User: A loop phenylalanine on my target, an HD-GYP domain-containing protein from Alphaproteobacteria, meets all three helices of a 93-residue minibinder. How does the binder sit around it?

Target: MTNSTLLQIDKNDARLGMFIHGFGKQWLRSPFAASQFKLSSPAELETLRESSVTTLVIDLSKGIGPTSSTGIGPTSSTAEIPKPNGSSTPANAGAALTKATGMVRSIFSNAASSICIDRQQVEAVVDVVDQLLYTRPASVLNLTKLKTKDEISFQHSVAVCALVGLFARHLKLDSNLVRILSVGSLLHDIGKIRIPTAILTKTDKLTADEMAVMQTHPREGYAMLARTKGLPEIVGKICLHHHEKLDGSGYPDGLKDGQVGAAARIVAICDVFDALTSIRPYKKGFTPEAAAEMMGTWSGHFDRALLKQFFDCMGLRWPSGPDQTLQTTDEMGDIAQADLNNF

Starting binder: MEEELKEVLKRLEEARKVFKESLENLDKDPNKHAKLFVKYRRMMAKVLLMAIKLVRKSGGEEKYKKVLREILEIYREDMKKSLDEPEIFMANV

Here is the predicted structure of the unmutated complex.
């Protein structure tokens, strides 16, 4: 941990030679494409001062510090759920989640019309979800399982944002990274606006051809996000890679092992968990316990250390088929192949 | 060894019935599907172990290698289906 070198300062105290580590909760107000960089030109400094950010976090190990004692102190790498404004956390979590869903629909619809993603709108949805997680986490988790045919993609985006916000904080990731992951999770399925509505809302099994069309959404969404000025690259990578599997059998690029970034691995777990546990009027979902059993059996799909942490976060037990039984079956297959090859 | 081979094939047949039942329940009772799938994998661990032991005990005799090869192919096809079907289940969420 190097967070003892991080210092929060007022934007007006920023000067050339400082290394910008981030903008905390205001990261979407950042006028810069890079999330971390050395402030090296007068134009960058003017851009910062003209922006709507009010504070930033600098890294004293990578750049100069302030000339006076203007810092707030080192910013912790331990993430925490933002403290809510009581007036923005209504007693009816269902009404707040319905509003968040509508905001996501507007963000997706604007992107479909080639209107740039409004970074403040995305941040506002994340703020609603974070406030609900702080005050009513069980209600959020239970209500986000409920899906409707016409809203399912937007409801899923809100649900995954909630799960990622909870999980990233459980992992004790710093608040800036939790914020980035929350935004990436909210936008991970934005490419679904390119999927024909008949496929997107189909209640029966998708055909192989329909499935192939559905699998285009990571790359379609990535293209939309790549055109968005000032959006961190990690958000685009989450969108592009959230369907990759560590054994290389995922899509769109067939990435394997270390080629899959940690952010995509985190979002993939939350994404699949929400999809399995979704309750639809036309289709039952898995219970959380049954979803955990299934996800634990898929040995090539997820980062297994992260998956175990996710189960701990959710109060779910690692699959009972004891570790040895499930691992032994896959190992027996490998041994069988080796014996066939060598005998 | 012929009695052991018969037992392997019997256990394989029993495991395949459990797998078939698991897939029949995916849409109607996902929780039952999950339980049956875990049971299927435990049964196949035993079947594979027994088939491996027969090959090794025989010194790699082709009769037993054929059986192991068939069992392994069945297991790999069943595992592929068990991954593809949940992905279809999730596809429009």

Advisor: All structures and outcomes here are computed, with no experiment behind them. That residue, target Phe286, touches binder Leu26, Pro30, His33, Ala34 and Phe89. The binder's second and third helices also lie along the target from Thr329 to Phe343, while its tail reaches target Ile152, His156 and Lys192. Each candidate is built on the template, the best design so far.

User: Would Leu26→Ile + Lys65→Thr + Ala91→Glu compromise the binder's hold?

Advisor: Yes, the predicted hold is far weaker, with no reliable placement. In the template, Leu26 touches target Phe286, Lys65 meets target Leu340 and Phe343, and tail residue Ala91 rests against target Leu206 and Met211. A charge may suit that greasy patch poorly, but the replacements cannot be judged separately.

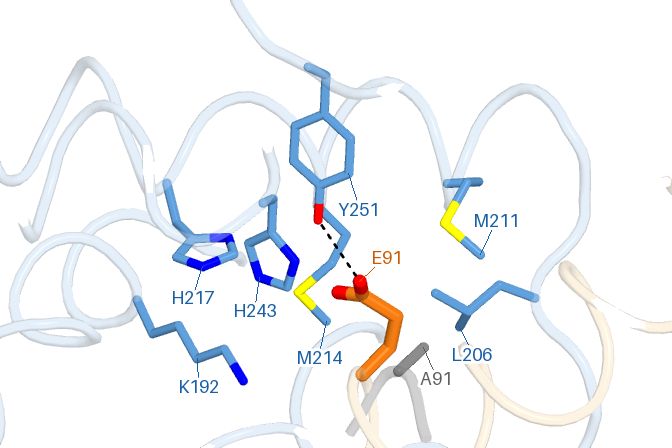
Ala91→Glu, with the old side chain gray, the new one orange, and target residues including Lys192, Leu206 and Met211 blue. Throughout, dashed lines are the polar contacts of just the one model drawn; the description keeps to bonds found in a majority of the models.

User: Judge Glu87→Asp: does binding drop?

Advisor: Yes, predicted binding drops. This third-helix position keeps its salt bridge to target Lys245, but binder Glu85 loses its bridge to target Lys205, and binder Met90 trades target Leu276 for His243. The shorter acid may pull its neighbours out of place to reach the same partner.

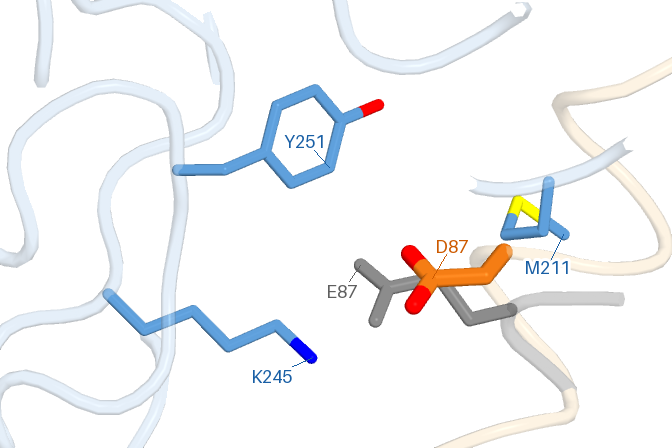
Glu87→Asp beside target Met211, Lys245 and Tyr251.

User: Is Lys28→Glu + Leu49→Met + Asn92→Gln worse at binding than the template?

Advisor: Yes, it is predicted to be worse. Position 28 still only grazes target Lys284, and 49 still touches target Met332. Residue 92, however, leaves the backbone of target Lys202 to hydrogen-bond with Lys245. The binder shifts and its Glu87 loses that lysine, so the longer amide may be competing for it.

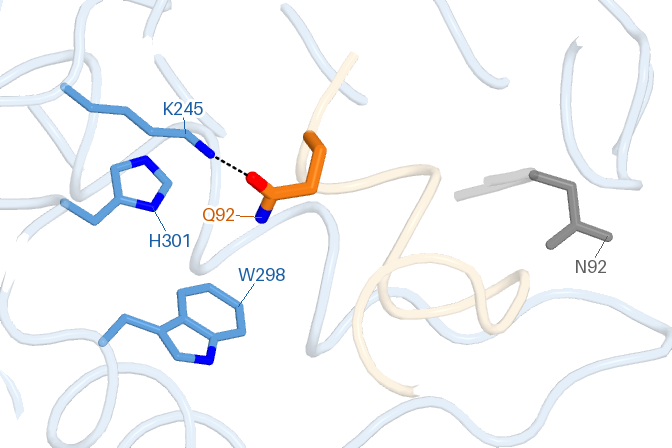
Asn92→Gln near target Lys245, Trp298 and His301, with the old binder overlaid on the new pose.

User: Is Phe89→Trp likely to loosen the hold?

Advisor: Unlikely; the modelled hold tightens, and this candidate becomes the template. At the end of the third helix, Phe89 touches target Lys283 and Phe286. Tryptophan keeps both, reaches target Leu276 and adds a hydrogen bond from its backbone to Lys283. The broader ring probably fills this space more fully.

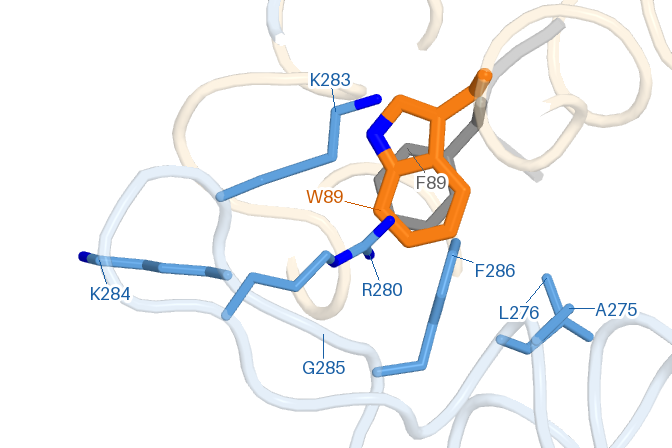
Phe89→Trp among target Leu276, Arg280, Lys283 and Phe286.

User: Judge Asn31→Asp + Ala34→Thr + Leu48→Tyr: does binding fall?

Advisor: No, predicted binding climbs, and these second-helix replacements join Trp89 in the template. Asp31 preserves asparagine's hydrogen bonds to target Thr287. Thr34 keeps target Met294 and exchanges Phe286 for Ala290 and Glu293, while Tyr48 extends from target Met332 to Ala336. Wider packing may outweigh the lost salt bridge between binder Arg41 and target Asp330, though no single replacement can take the credit.

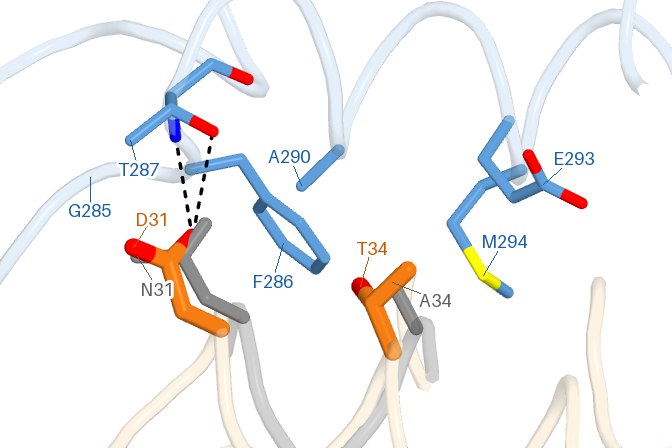
Asn31→Asp + Ala34→Thr beside target Thr287, Ala290, Glu293 and Met294.

User: Does Tyr48→Trp + Tyr75→Thr + Ala91→Val bind less well than this template?

Advisor: Yes, far less well in the prediction, which finds no dependable pose. The template's tyrosines both lie against target Met332, and Ala91 sits against target Met211. Threonine could leave a gap, while tryptophan or valine could crowd its surroundings, but the cause is unresolved.

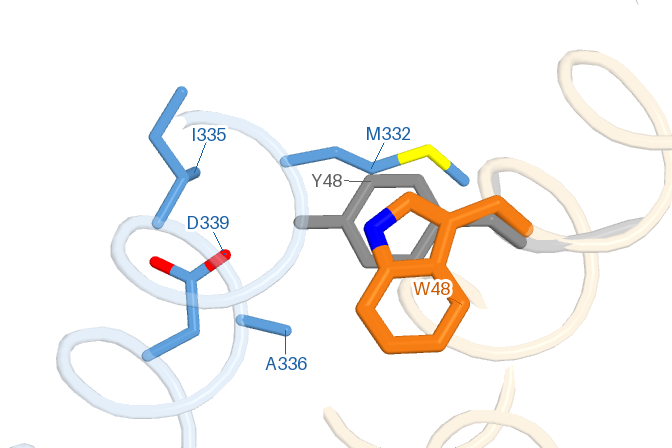
Tyr48→Trp overlaid on the template's pose, near target Met332, Ile335 and Ala336.

User: Would Asp31→Glu + Met44→Val + Leu83→Tyr weaken the hold?

Advisor: Yes, a large loss is predicted. Glu31 gives up the hydrogen bonds to target Thr287, and position 44 has no lasting contact either way. In the third helix, Tyr83 keeps target Trp298, leaves Lys245 and bonds to the backbone of Ser299 and Gly300. Those new bonds may fail to offset an overlong acid at 31.

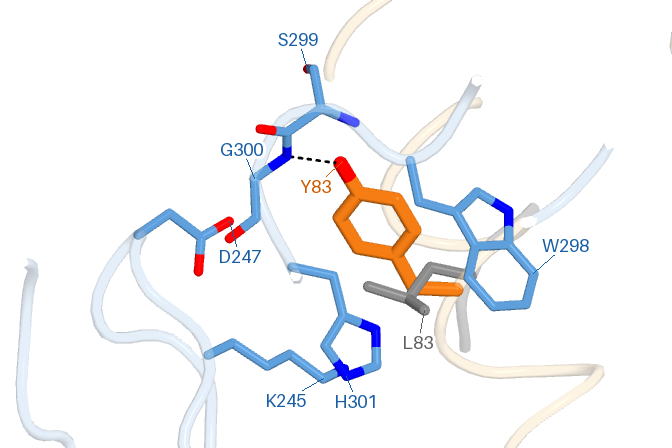
Leu83→Tyr near target Lys245, Trp298, Ser299 and Gly300.

User: Take Phe37→Tyr: does binding drop?

Advisor: Yes, computed binding drops steeply. This second-helix phenylalanine lies against target Met294 and Thr297, whereas tyrosine retains only Met294. Binder Ser82 also loses its backbone hydrogen bond to target Trp298. The only addition is a hydroxyl, which suggests there is too little room or no polar partner for it.

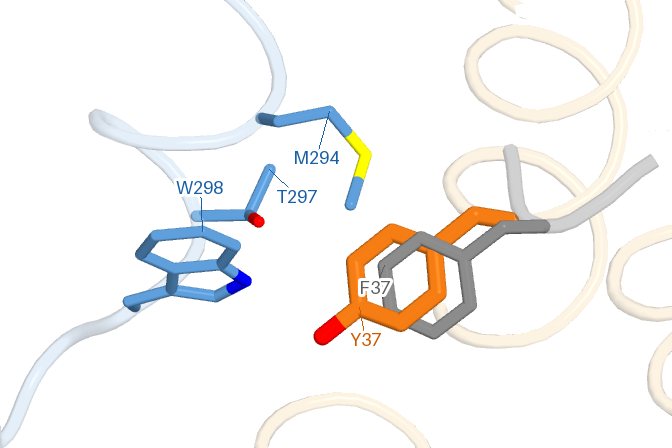
Phe37→Tyr beside target Met294, Thr297 and Trp298.

User: Is Thr34→His + Tyr48→Leu + Glu87→Asp a poorer binder than the template?

Advisor: Yes, it is expected to be much poorer, and no convincing complex emerges. The replacements put a ring where Thr34 meets target Met294, shrink the side chain reaching target Ala336, and shorten the partner of target Lys245. Asp87 is unfavorable alone in the starting binder, so it may contribute here.

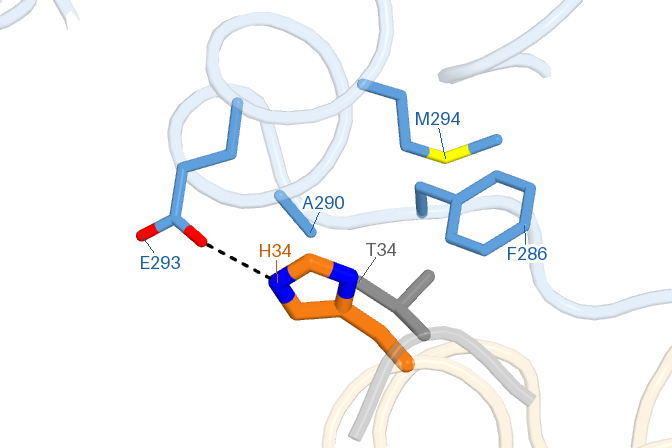
Thr34→His near target Phe286, Ala290, Glu293 and Met294.

User: Would Thr34→His alone compromise the hold?

Advisor: Yes, severely, according to the prediction. Histidine keeps target Ala290 and Glu293 but loses Met294, and binder Asp31 loses a hydrogen bond to target Thr287. Since alanine and threonine both fit, the ring is probably too bulky where these helices meet. That could also account for much of the previous candidate's loss.

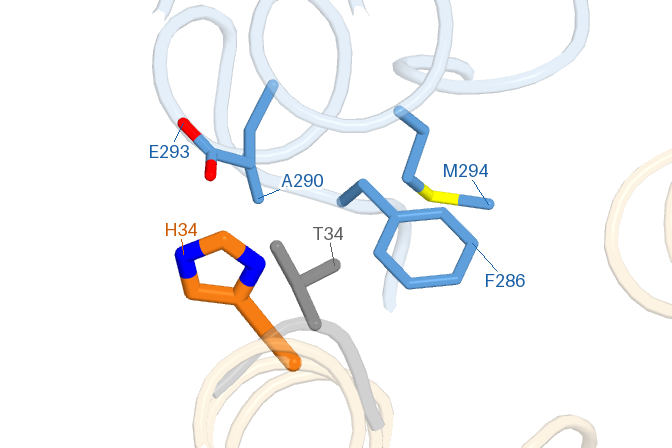
Thr34→His with target Phe286, Ala290, Glu293 and Met294.

User: Judge Arg56→Phe + Leu83→His + Asn92→Tyr: does binding decline?

Advisor: Yes, modelled binding declines sharply, and the binder shifts. Phe56, in the second helix, touches target Asp339 but cannot form arginine's salt bridge. Tyr92 rests on target Ala275, giving up hydrogen bonds to Lys202 and Arg280. These polar losses plausibly outweigh the hydrogen bond His83 gains with target His301.

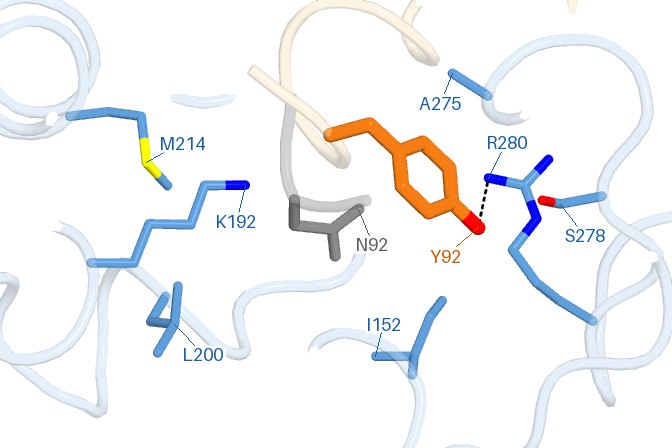
Asn92→Tyr among target Lys192, Ala275, Ser278 and Arg280.

User: Is Tyr48→Leu + Glu85→Asp + Asn92→Gln worse than the template?

Advisor: Yes, predicted binding is far worse, with no trustworthy pose. In the template, Tyr48 reaches target Ala336, Glu85 pairs with target Lys205, and Asn92 bonds to target Lys202 and Arg280. The replacements at 85 and 92 preserve chemistry but alter length, so reach may matter, although neither is tested alone.

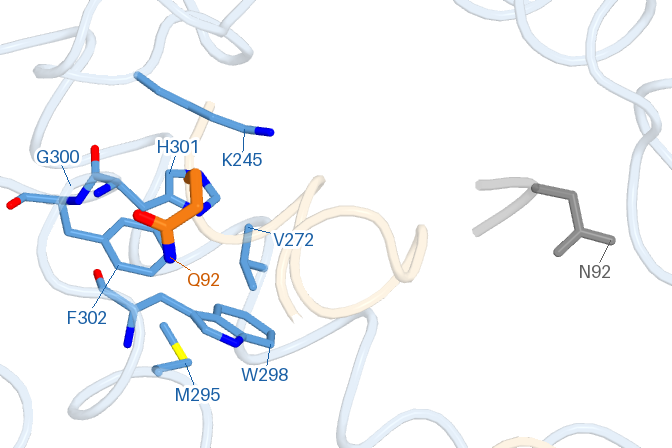
Asn92→Gln overlaid on the template's pose, near target Lys245, Trp298 and His301.

User: Would Pro30→Trp + Trp89→Val + Asn92→Glu loosen the grip?

Advisor: Yes, the expected grip is much weaker, and placement is uncertain. The template's Pro30 nestles against the target loop from Lys284 to Phe286, while Trp89 spans target Leu276, Arg280, Lys283 and Phe286. Tryptophan may crowd the first site and valine underfill the second, while Glu92 could disturb the tail's hydrogen bonds.

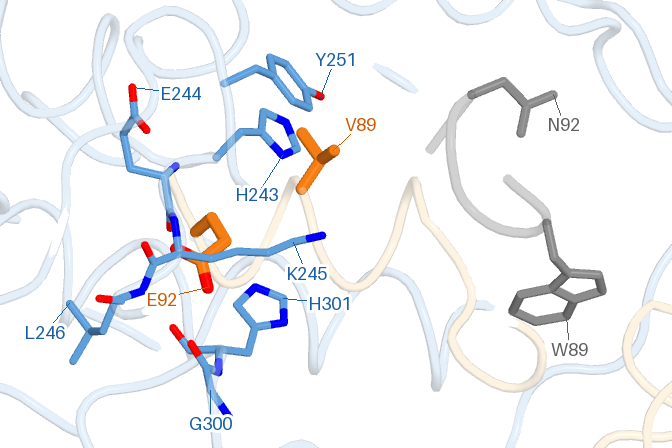
Asn92→Glu + Trp89→Val overlaid on the template's pose, with target His243, Glu244, Lys245 and His301.

User: Consider Asp27→Phe + Arg56→Met + Leu68→Pro: does binding drop?

Advisor: Yes, predicted binding plunges, leaving no well-defined complex. The template's Asp27 only brushes target Lys283, but Arg56 pairs with target Asp339 and Leu68 touches target Leu340. Methionine removes the pairing charge, and proline may kink the third helix; either could contribute.

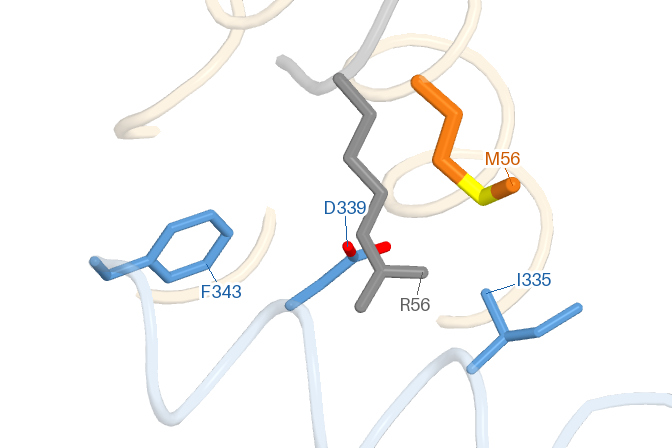
Arg56→Met beside target Ile335, Asp339 and Phe343.

User: Does Asp31→Glu + Lys35→Glu + Arg56→Lys bind worse than the template?

Advisor: Yes, computed binding is worse. Glu31 touches target Thr287 without aspartate's hydrogen bonds, and Lys56 loses arginine's contacts with target Asp339 and Phe343. Position 35 has no stable partner before or after. Preserving charge at 31 and 56 seems insufficient when side-chain shape changes.

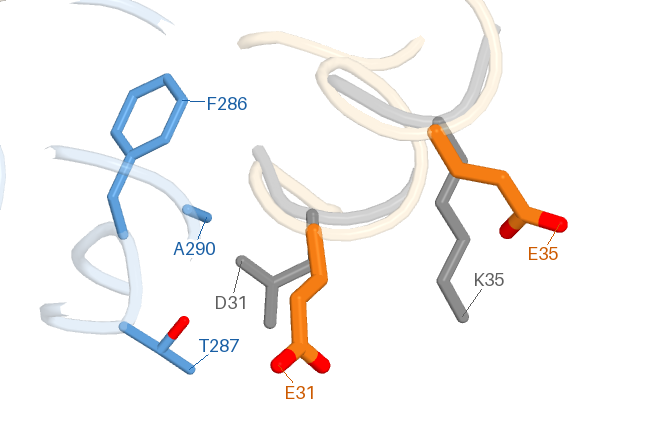
Asp31→Glu + Lys35→Glu near target Phe286, Thr287 and Ala290.

User: Would Phe37→Tyr + Leu83→Met + Trp89→Asp compromise the hold?

Advisor: Yes, the predicted hold weakens greatly, with no credible placement. Tyr37 is already costly alone beside target Met294, and Asp89 puts a small acid where a large ring covers target Leu276 and Phe286. Both probably hurt. The effect of replacing Leu83, which touches target Lys245 and Trp298, remains unclear.

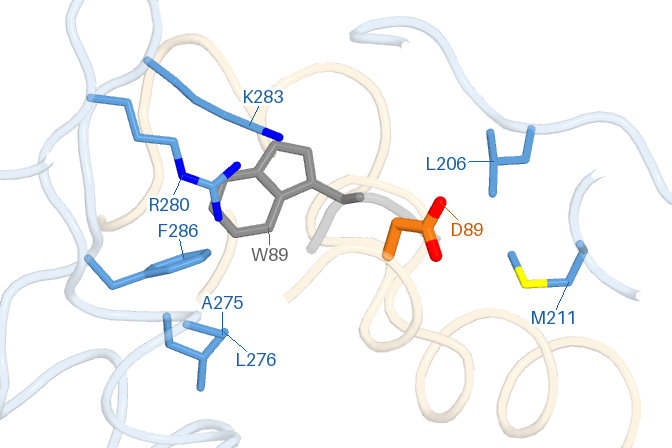
Trp89→Asp among target Leu276, Arg280, Lys283 and Phe286.

User: Which design is best overall, and what does this target want?

Advisor: The best carries Asn31→Asp + Ala34→Thr + Leu48→Tyr + Phe89→Trp. It has a confidently modelled interface and is predicted to bind far better than the start.

Final binder: MEEELKEVLKRLEEARKVFKESLENLDKDPDKHTKLFVKYRRMMAKVYLMAIKLVRKSGGEEKYKKVLREILEIYREDMKKSLDEPEIWMANV

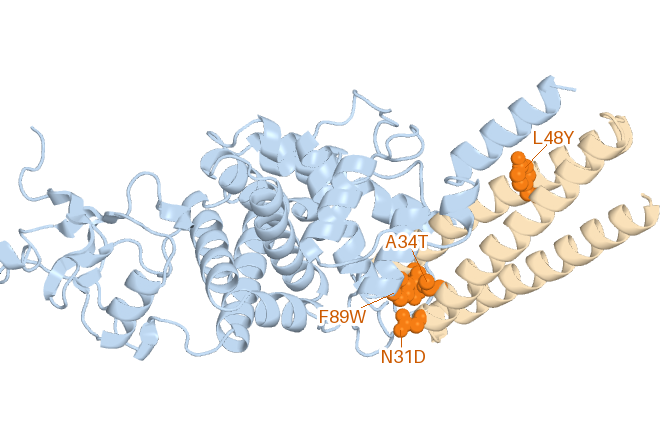
The whole final complex, with the target pale blue, the binder pale orange and side chains that differ from the start as orange spheres.

Around target Phe286 and Met294, the predictions favor a large aromatic at binder position 89, where tryptophan is the only replacement to help on its own. They also favor phenylalanine at 37, a small residue at 34, and a short hydrogen-bonding side chain at 31 for target Thr287.

Toward the binder's tail, they favor glutamate at 87 for target Lys245. Combined replacements give less certain support to binder Glu85 for target Lys205, a compact Ala91, and Asn92 for target Lys202 and Arg280. The same caution applies to binder Tyr48 against target Met332 and Ala336, and binder Arg56 for target Asp339. Binder Met90 and Val93 supply nonpolar packing but are never varied.

The predictions argue against a hydroxyl on the ring at 37, a bulky ring at 34, and treating polar side chains of different lengths as interchangeable.